# Fitting a helical minibinder to a GyrI-like domain

The site on this GyrI-like domain-containing protein from Propionibacteriales posed a problem of mixed chemistry. Its strands and loops placed nonpolar side chains among charged groups and exposed backbone, so a binder had to cover the greasy surface without stranding polar atoms. All structures and outcomes here were computed, and no assay stood behind any verdict.

Target sequence: MPEPPMIVVTDVMRRRLREQPALRSRGLWDPSNPNSGAAAALGEVSAEVRRQSLIQAGTVYICVGEPTNDGLIPGEAVIPVDRPAQSTEDVEAVMLPATEAVSALYRDDIHLTAGKAVVQRLREYADREQLSLDGEPRWIYHTSPEWNLEPDDHLIEVVWPIR

Starting minibinder, 93 residues: SLVEPIKSQLRKLKSKSKNPKVKKGLEIMLEVIDEFFDDDDDDYDDDEEDEIMIKVAVRAADKMKPYVSSSSINFFLSLLFSLFDFFRRFRRR

Backbone model:
């Protein structure tokens, strides 16, 4: 079965991620509807950003881990903010470390149909450049799933830290 | 310049969206970018650009509040910061 075409906005490139205060919500999401889990987590963090009178200062992050033994999806929603924040019971204040990363910006549908191809491009770039990928890639929706754009018009970024 | 590639991507998304609230949010972003940047903005260093982008984000979020959800505002701001980061790196290449 052929993969759907990928519409690349940028080639794979290295980018510097700055040291960055942020608020983060982590949880276990329903695998049948992970977008609902991500949306709820983002809503929680966004509400806390407003409660603490913080200002979003960077791109929101979604991180997705390997399924647990009972099939739940570990997930994180992160909002970078303009200054260090306070943790609550449900939303953690963190300082994201400065790091290098490889990334690509591309267009896809909200189900990330071309995502494996983009991840493979990041691996190939890292291999060619003799870079060590660190941890898991971050999947960033730059356009909201709620916007009902045409398929393949959502702007998606994969960012993968390197060490 | 840094601003024109960013605006080009925002205009493309605006033209493709059929959701009037999304079109309004993108329109507001384009207007606010013009309030803070002019065509001769190559004199800023990276820290100054970062400060200006935060001001753009604050102004745009305030102007969007009557028209779009808080969730959508987060995505508009994420889009702005991502485009800024990507196209600033192209300027250096």
């Amino acid at each position: 079965m052929p993969e759907p075409p990928m519409i690349v906005v940028t080639d794979v490139m290295r980018r510097r991620l700055r040291e960055q205060p942020a608020l983060r919500s982590r949880g276990l999401w329903d695998p049948s509807n992970p977008n609902s889990g991500a949306a709820a987590a983002l809503g929680e963090v966004s509400a806390e950003v407003r409660r603490q009178s913080l200002i979003q200062a960077g791109t929101v992050y979604i991180c997705v881990g390997e399924p647990t033994n009972d099939g739940l999806i570990p997930g994180e929603a992160v909002i970078p903010v303009d200054r260090p924040a306070q943790s609550t019971e449900d939303v953690e204040a963190v300082m994201l470390p400065a790091t290098e990363a490889v990334s690509a910006l591309y267009r896809d549908d909200i189900h990330l149909t071309a995502g494996k191809a983009v991840v493979q491009r990041l691996r190939e770039y890292a291999d060619r450049e003799q870079l060590s990928l660190d941890g898991e890639p971050r999947w960033i929706y730059h356009t909201s799933p709620e916007w009902n754009l045409e398929p393949d018009d959502h702007l998606i970024e994969v960012v993968w830290p390197i060490r | 310049s840094l601003v024109e590639p960013i605006k080009s991507q925002l205009r493309k998304l605006k033209s493709k969206s059929k959701n009037p609230k999304v079109k309004k949010g993108l329109e507001i972003m384009l207007e606010v970018i013009d309030e803070f940047f002019d065509d001769d903005d190559d004199d800023y260093d990276d820290d100054e650009e970062d400060e200006i982008m935060i001001k753009v984000a604050v102004r745009a979020a305030d102007k969007m509040k009557p028209y779009v959800s808080s969730s959508s505002i987060n995505f508009f701001l994420s889009l702005l910061f991502s485009l800024f980061d990507f196209f600033r790196r192209f300027r250096r290449r």

The binder initially laid helix 4 across the site, with further contacts mainly from helices 1 to 3. Each mutant was made from, and compared with, the best binder so far, called the incumbent.

## 1. R to Q at position 88 and R to T at position 93

These replacements moved predicted binding in neither direction, and the incumbent stayed. Glutamine at 88, on helix 4, removed a positive charge near target R18, while terminal position 93 had no stable contact in either form. Relieving the apparent repulsion brought no net benefit in this pairing.

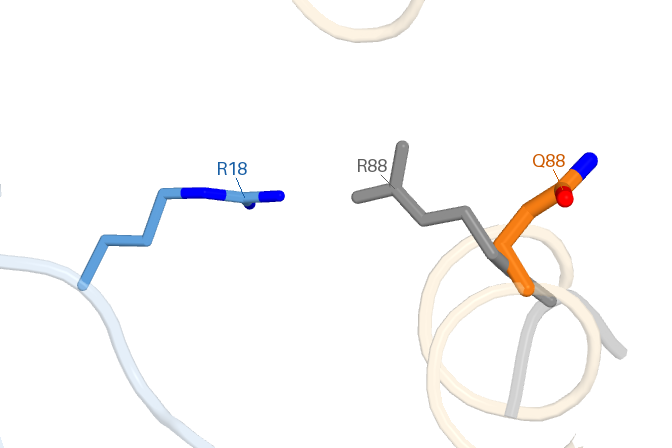
R to Q at position 88 near target R18, with the old side chain gray, the new one orange and the target blue. Throughout, dashed lines are the polar contacts of just the one model drawn; the text goes by what most predictions agree on, which may be fewer bonds.

## 2. K to N at position 18 and R to L at position 89

Applied to the incumbent, this pair favored predicted binding and was carried forward. Loop position 18 gave up its salt bridge to target E150. On helix 4, leucine lay against target M13 and R15, as arginine had. Keeping that packing without a positive charge beside R15 plausibly helped, although neither replacement was tested alone.

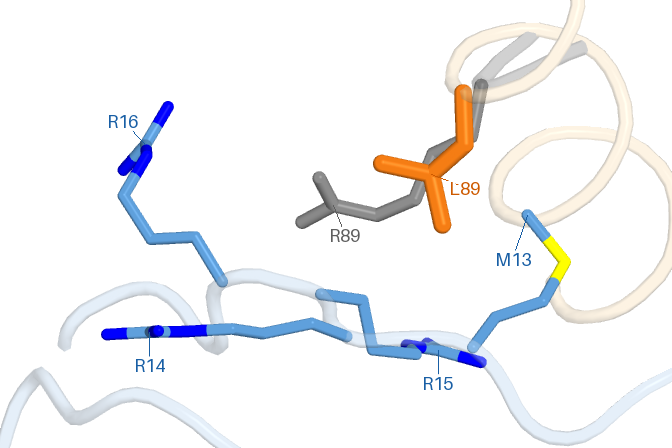
R to L at position 89, with target M13, R14, R15 and R16.

## 3. F to I at position 86

The predicted consequence for complex formation was a gain, and this mutant became the incumbent. On helix 4, phenylalanine had touched target T10, M13, L105 and E157. Isoleucine kept M13 and L105 and added R15 as the binder shifted. A smaller aliphatic group may have let the helix settle better than the rigid ring did.

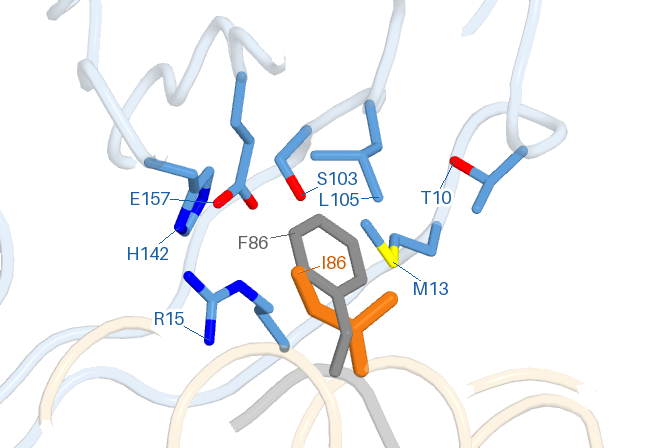
F to I at position 86 among target T10, M13, R15, L105 and E157.

## 4. S to F at position 78 and L to F at position 89

Relative to the incumbent, these replacements made a poorer predicted binder and were dropped. Binder F78 spread over target Q56 to T59 but could not make serine's hydrogen bond to the G58 backbone. Binder F89 retained target M13 and lost R15. Either loss on helix 4 could have outweighed the added aromatic surface.

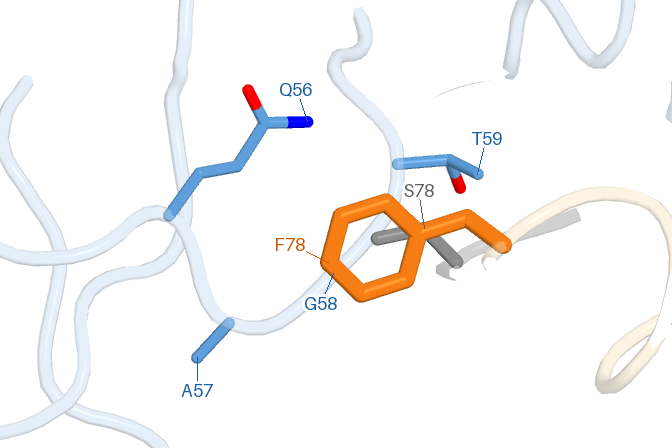
S to F at position 78 beside target Q56, A57, G58 and T59.

## 5. L to Q at position 13 and I to F at position 86

The model indicated that this pair greatly weakened the interface, and it was discarded. Glutamine on helix 1 lost leucine's contact with target T143, and binder F86 touched only target M13. The binder shifted, losing helix 1 contacts with target R107 and D153. Restoring phenylalanine undid the earlier gain, but the size of the loss suggested that glutamine also contributed.

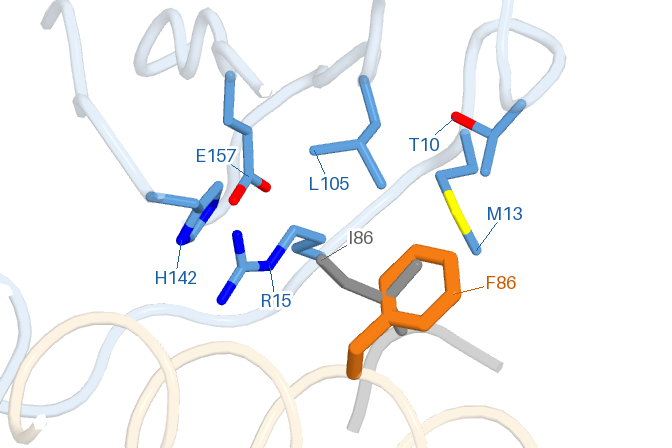
I to F at position 86, with target M13, R15, L105 and their neighbors.

## 6. K to R at position 16 and V to I at position 22

This form was predicted to grip the target less tightly and was not kept. Arginine on helix 1 added a salt bridge to the existing contact with target D153, and isoleucine on helix 2 still met target W147. Those contacts did not explain the loss, although packing elsewhere against target R107, G58 and R15 disappeared as other contacts formed.

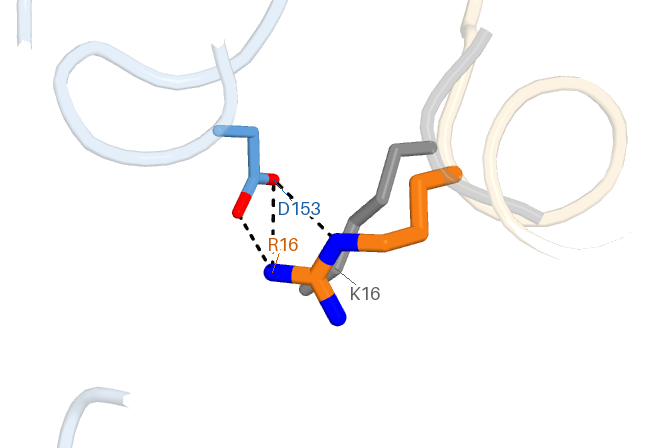
K to R at position 16 beside target D153.

## 7. S to I at position 82

Predicted binding moved downward with this replacement, so serine stayed. From the middle of helix 4, serine had only grazed target T59 and H142. Isoleucine pressed against H142, the binder moved, and helix 1 lost packing against target R107 and T143. The branched side chain probably needed more room than the incumbent's arrangement allowed.

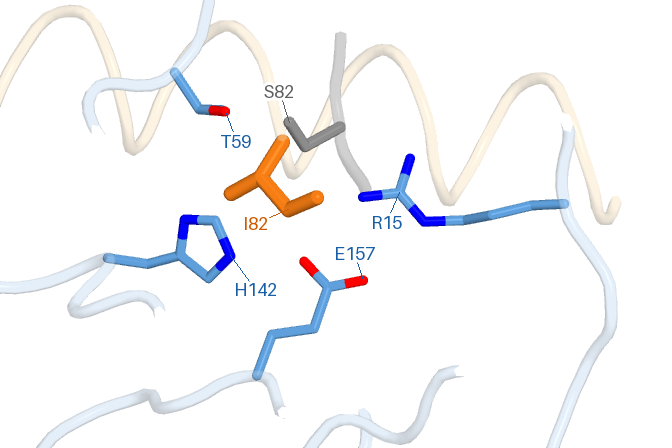
S to I at position 82, with target R15, T59, H142 and E157.

## 8. I to R at position 86

Applied to the incumbent, arginine was binding-neutral in the prediction, and isoleucine was retained. Contacts with target M13 and L105 survived in a shifted pose, while that with R15 did not. Arginine's flexible hydrocarbon stem may have stood in for isoleucine, suggesting that phenylalanine's drawback had been its shape more than its size.

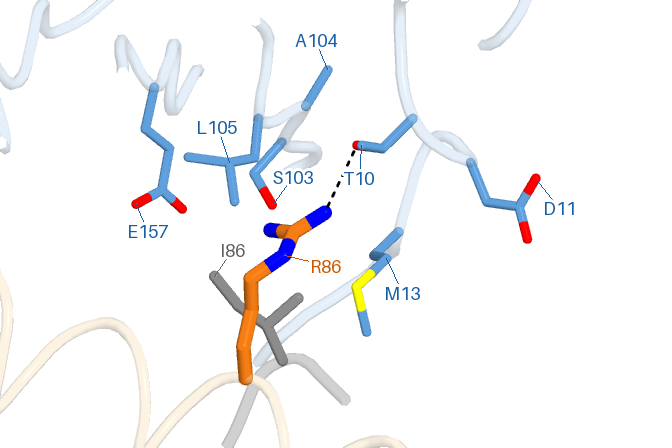
I to R at position 86 among target D11, M13, L105 and E157.

## 9. D to A at position 85 and F to Q at position 87

These helix 4 replacements made no appreciable difference to predicted complex formation and were not adopted. Position 85 only brushed target R15 in either form, while position 87 exchanged target T10 and L105 for P5. The binder shifted and brought helix 1 against target P4 and M6, possibly compensating for the lost ring.

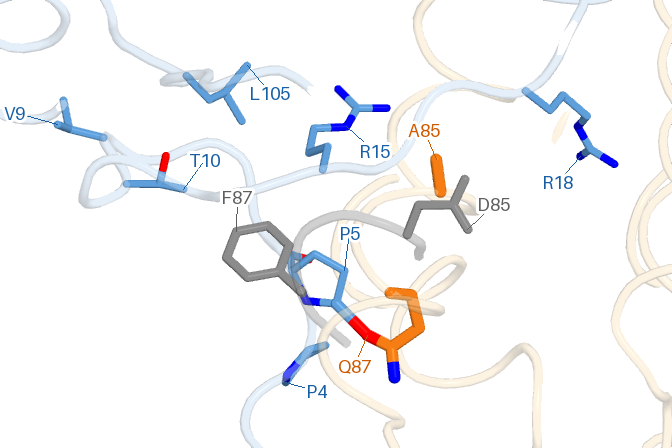
F to Q at position 87 and D to A at position 85, with target P5, T10, R15 and L105.

## 10. R to K at position 59 and L to F at position 89

Relative to the incumbent, this mutant was a far poorer predicted binder and was dropped. Position 59, on helix 3, had no lasting target contact before or after. Binder F89 kept target R15 but lost M13. Both mutants carrying this phenylalanine had thus lost one of leucine's partners, which suggested a poor fit, although neither isolated it.

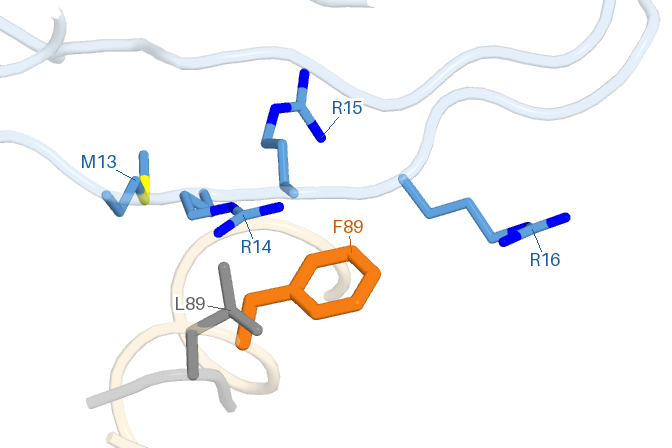
L to F at position 89 beside target M13, R14, R15 and R16.

## 11. F to T at position 75 and F to W at position 90

In the model, this pair weakened the interface, and the incumbent stood. Binder F75 had nestled among target V60, Y141 to S144 and W147, whereas threonine merely skimmed Q56 and W147. At the other end of helix 4, tryptophan preserved the contacts with target T10 and M13. Lost packing at 75 was therefore the likelier cause.

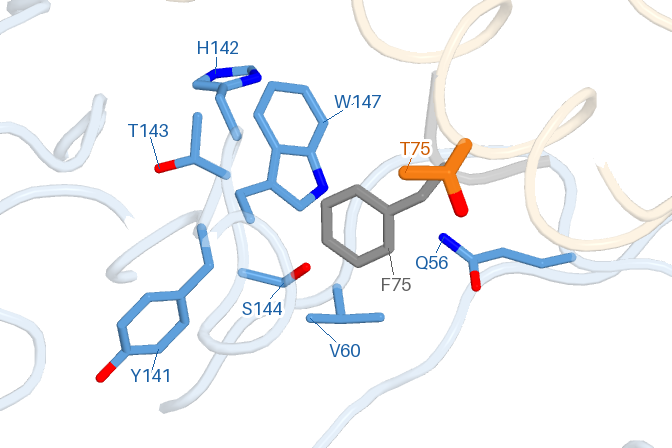
F to T at position 75, with target Q56, V60, Y141 to S144 and W147.

## 12. Q to Y at position 9 and K to Y at position 12

The double tyrosine form was predicted to grip about as tightly as the incumbent, which remained. On helix 1, position 9 traded a hydrogen bond to target R107 for packing against P5 and L155. Position 12, formerly a positive charge against target R107, now hydrogen-bonded to it and touched P4 and P5. The accompanying shift cost helix 4 some packing, perhaps cancelling these additions.

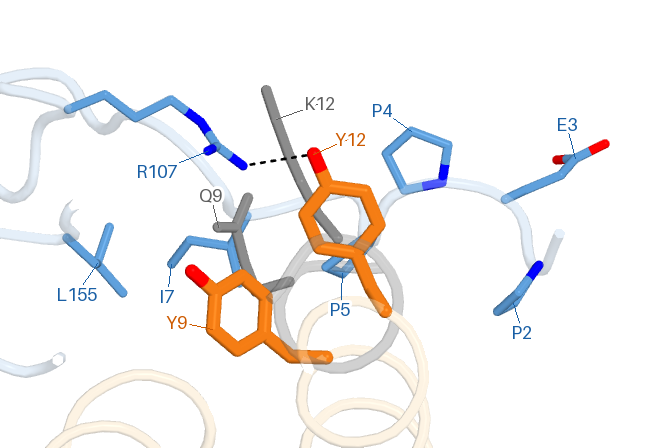
K to Y at position 12 and Q to Y at position 9, with target P4, P5, R107 and L155.

## 13. V to L at position 22 and D to K at position 85

Predicted binding moved sharply downward, and the pair was rejected. Binder V22 had rested on target W147, and binder D85 had lain at the edge of target R15. The mutant could not be placed reliably, so crowding at the tryptophan and repulsion between lysine and arginine remained conjectures.

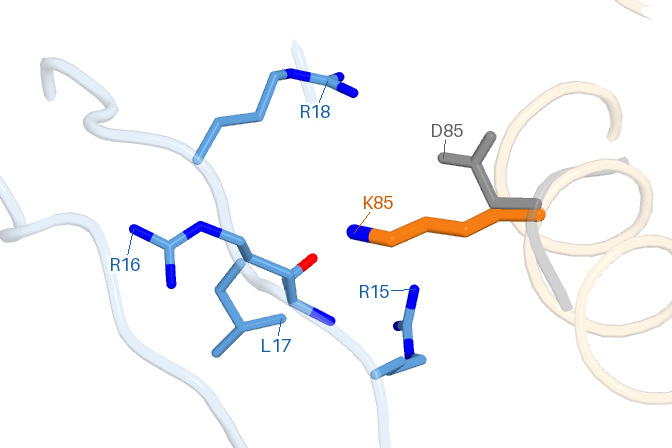
D to K at position 85, overlaid on the incumbent's pose, with target R15, R16, L17 and R18.

## 14. V to L at position 68 and R to Q at position 93

Applied to the incumbent, these replacements favored predicted binding and were carried forward. Neither loop position held a stable contact with the target before or after, so the contacts did not explain the gain. An indirect effect on the binder's own packing or overall charge was possible.

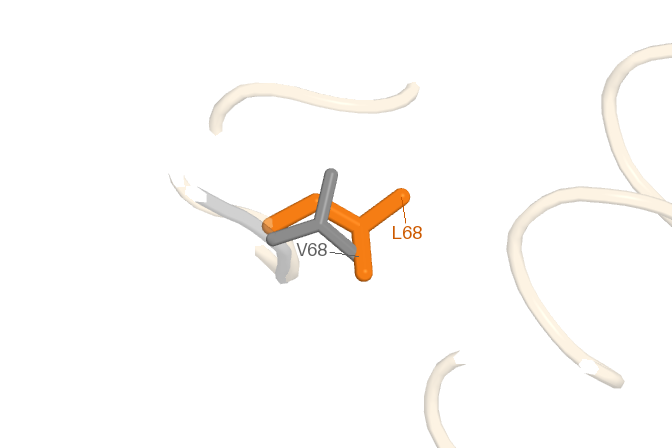
V to L at position 68, with no target residue near enough to be drawn.

## 15. L to M at position 13 and S to N at position 78

The computed consequence for complex formation was a large loss, and neither replacement was kept. Methionine lost leucine's contact with target T143. Asparagine, although polar, lost serine's hydrogen bond to the target G58 backbone and scarcely reached that loop. The binder shifted, and its F87 and F90 also lost packing, suggesting that the disturbance spread along helix 4.

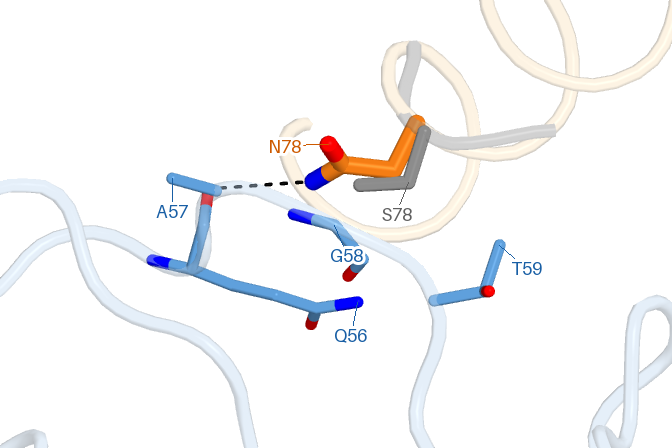
S to N at position 78 beside target Q56, A57, G58 and T59.

## 16. L to M at position 13 and L to Q at position 79

Relative to the incumbent, this pair made a far poorer predicted binder and was discarded. Binder L13 had contacted target T143, and binder L79 had lain against target H142 and W147. No dependable arrangement emerged for the mutant. A polar amide may have suited those rings poorly, but methionine could also have been responsible.

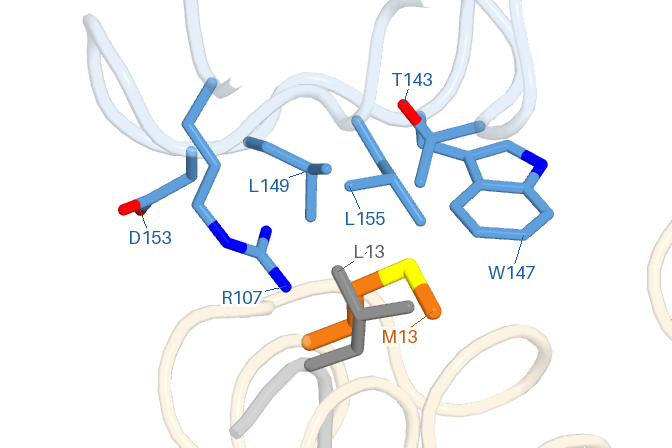
L to M at position 13, with target R107, T143, W147, L149, D153 and L155.

## The resulting design and the target's preferences

The best design overall was mutant 14: SLVEPIKSQLRKLKSKSNNPKVKKGLEIMLEVIDEFFDDDDDDYDDDEEDEIMIKVAVRAADKMKPYLSSSSINFFLSLLFSLFDIFRLFRRQ

It carried K to N at position 18, V to L at 68, F to I at 86, R to L at 89 and R to Q at 93. Its interface was confidently modelled, and its predicted binding was far better than at the start.

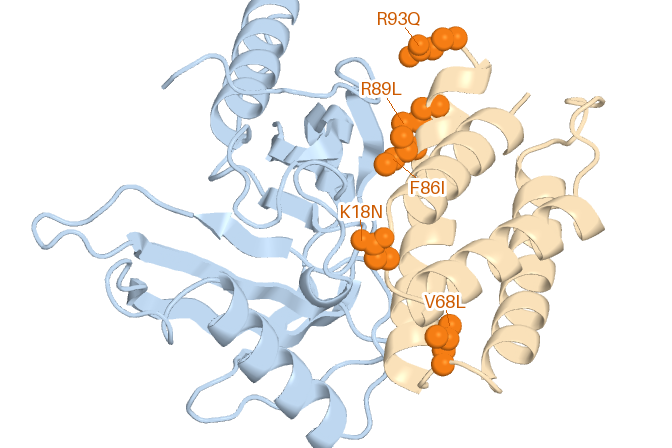
The final complex, with the target pale blue, the binder pale orange and side chains differing from the start as orange spheres.

The predictions favored a largely nonpolar face on helix 4 with small polar residues at its center. Binder F75, F76 and L79 covered the region around target V60, H142 and W147, while binder I86, F87, L89 and F90 covered target T10, M13, R15 and L105. Between these patches, binder S78 and S82 hydrogen-bonded to the target's G58 backbone and H142, respectively. Binder L13 and V22 added nonpolar support at target T143 and W147, and positions 9, 12 and 87 appeared more adaptable.

Single replacements argued against isoleucine's bulk at 82 and phenylalanine at 86, where arginine was tolerated. Paired replacements argued, less certainly, against enlarging 22 or 78, replacing leucine at 13, making 75 or 79 polar, and placing lysine at 85 or phenylalanine at 89. Overall, the predictions favored side chains that fitted the available space, and an added salt bridge or aromatic ring did not ensure a gain.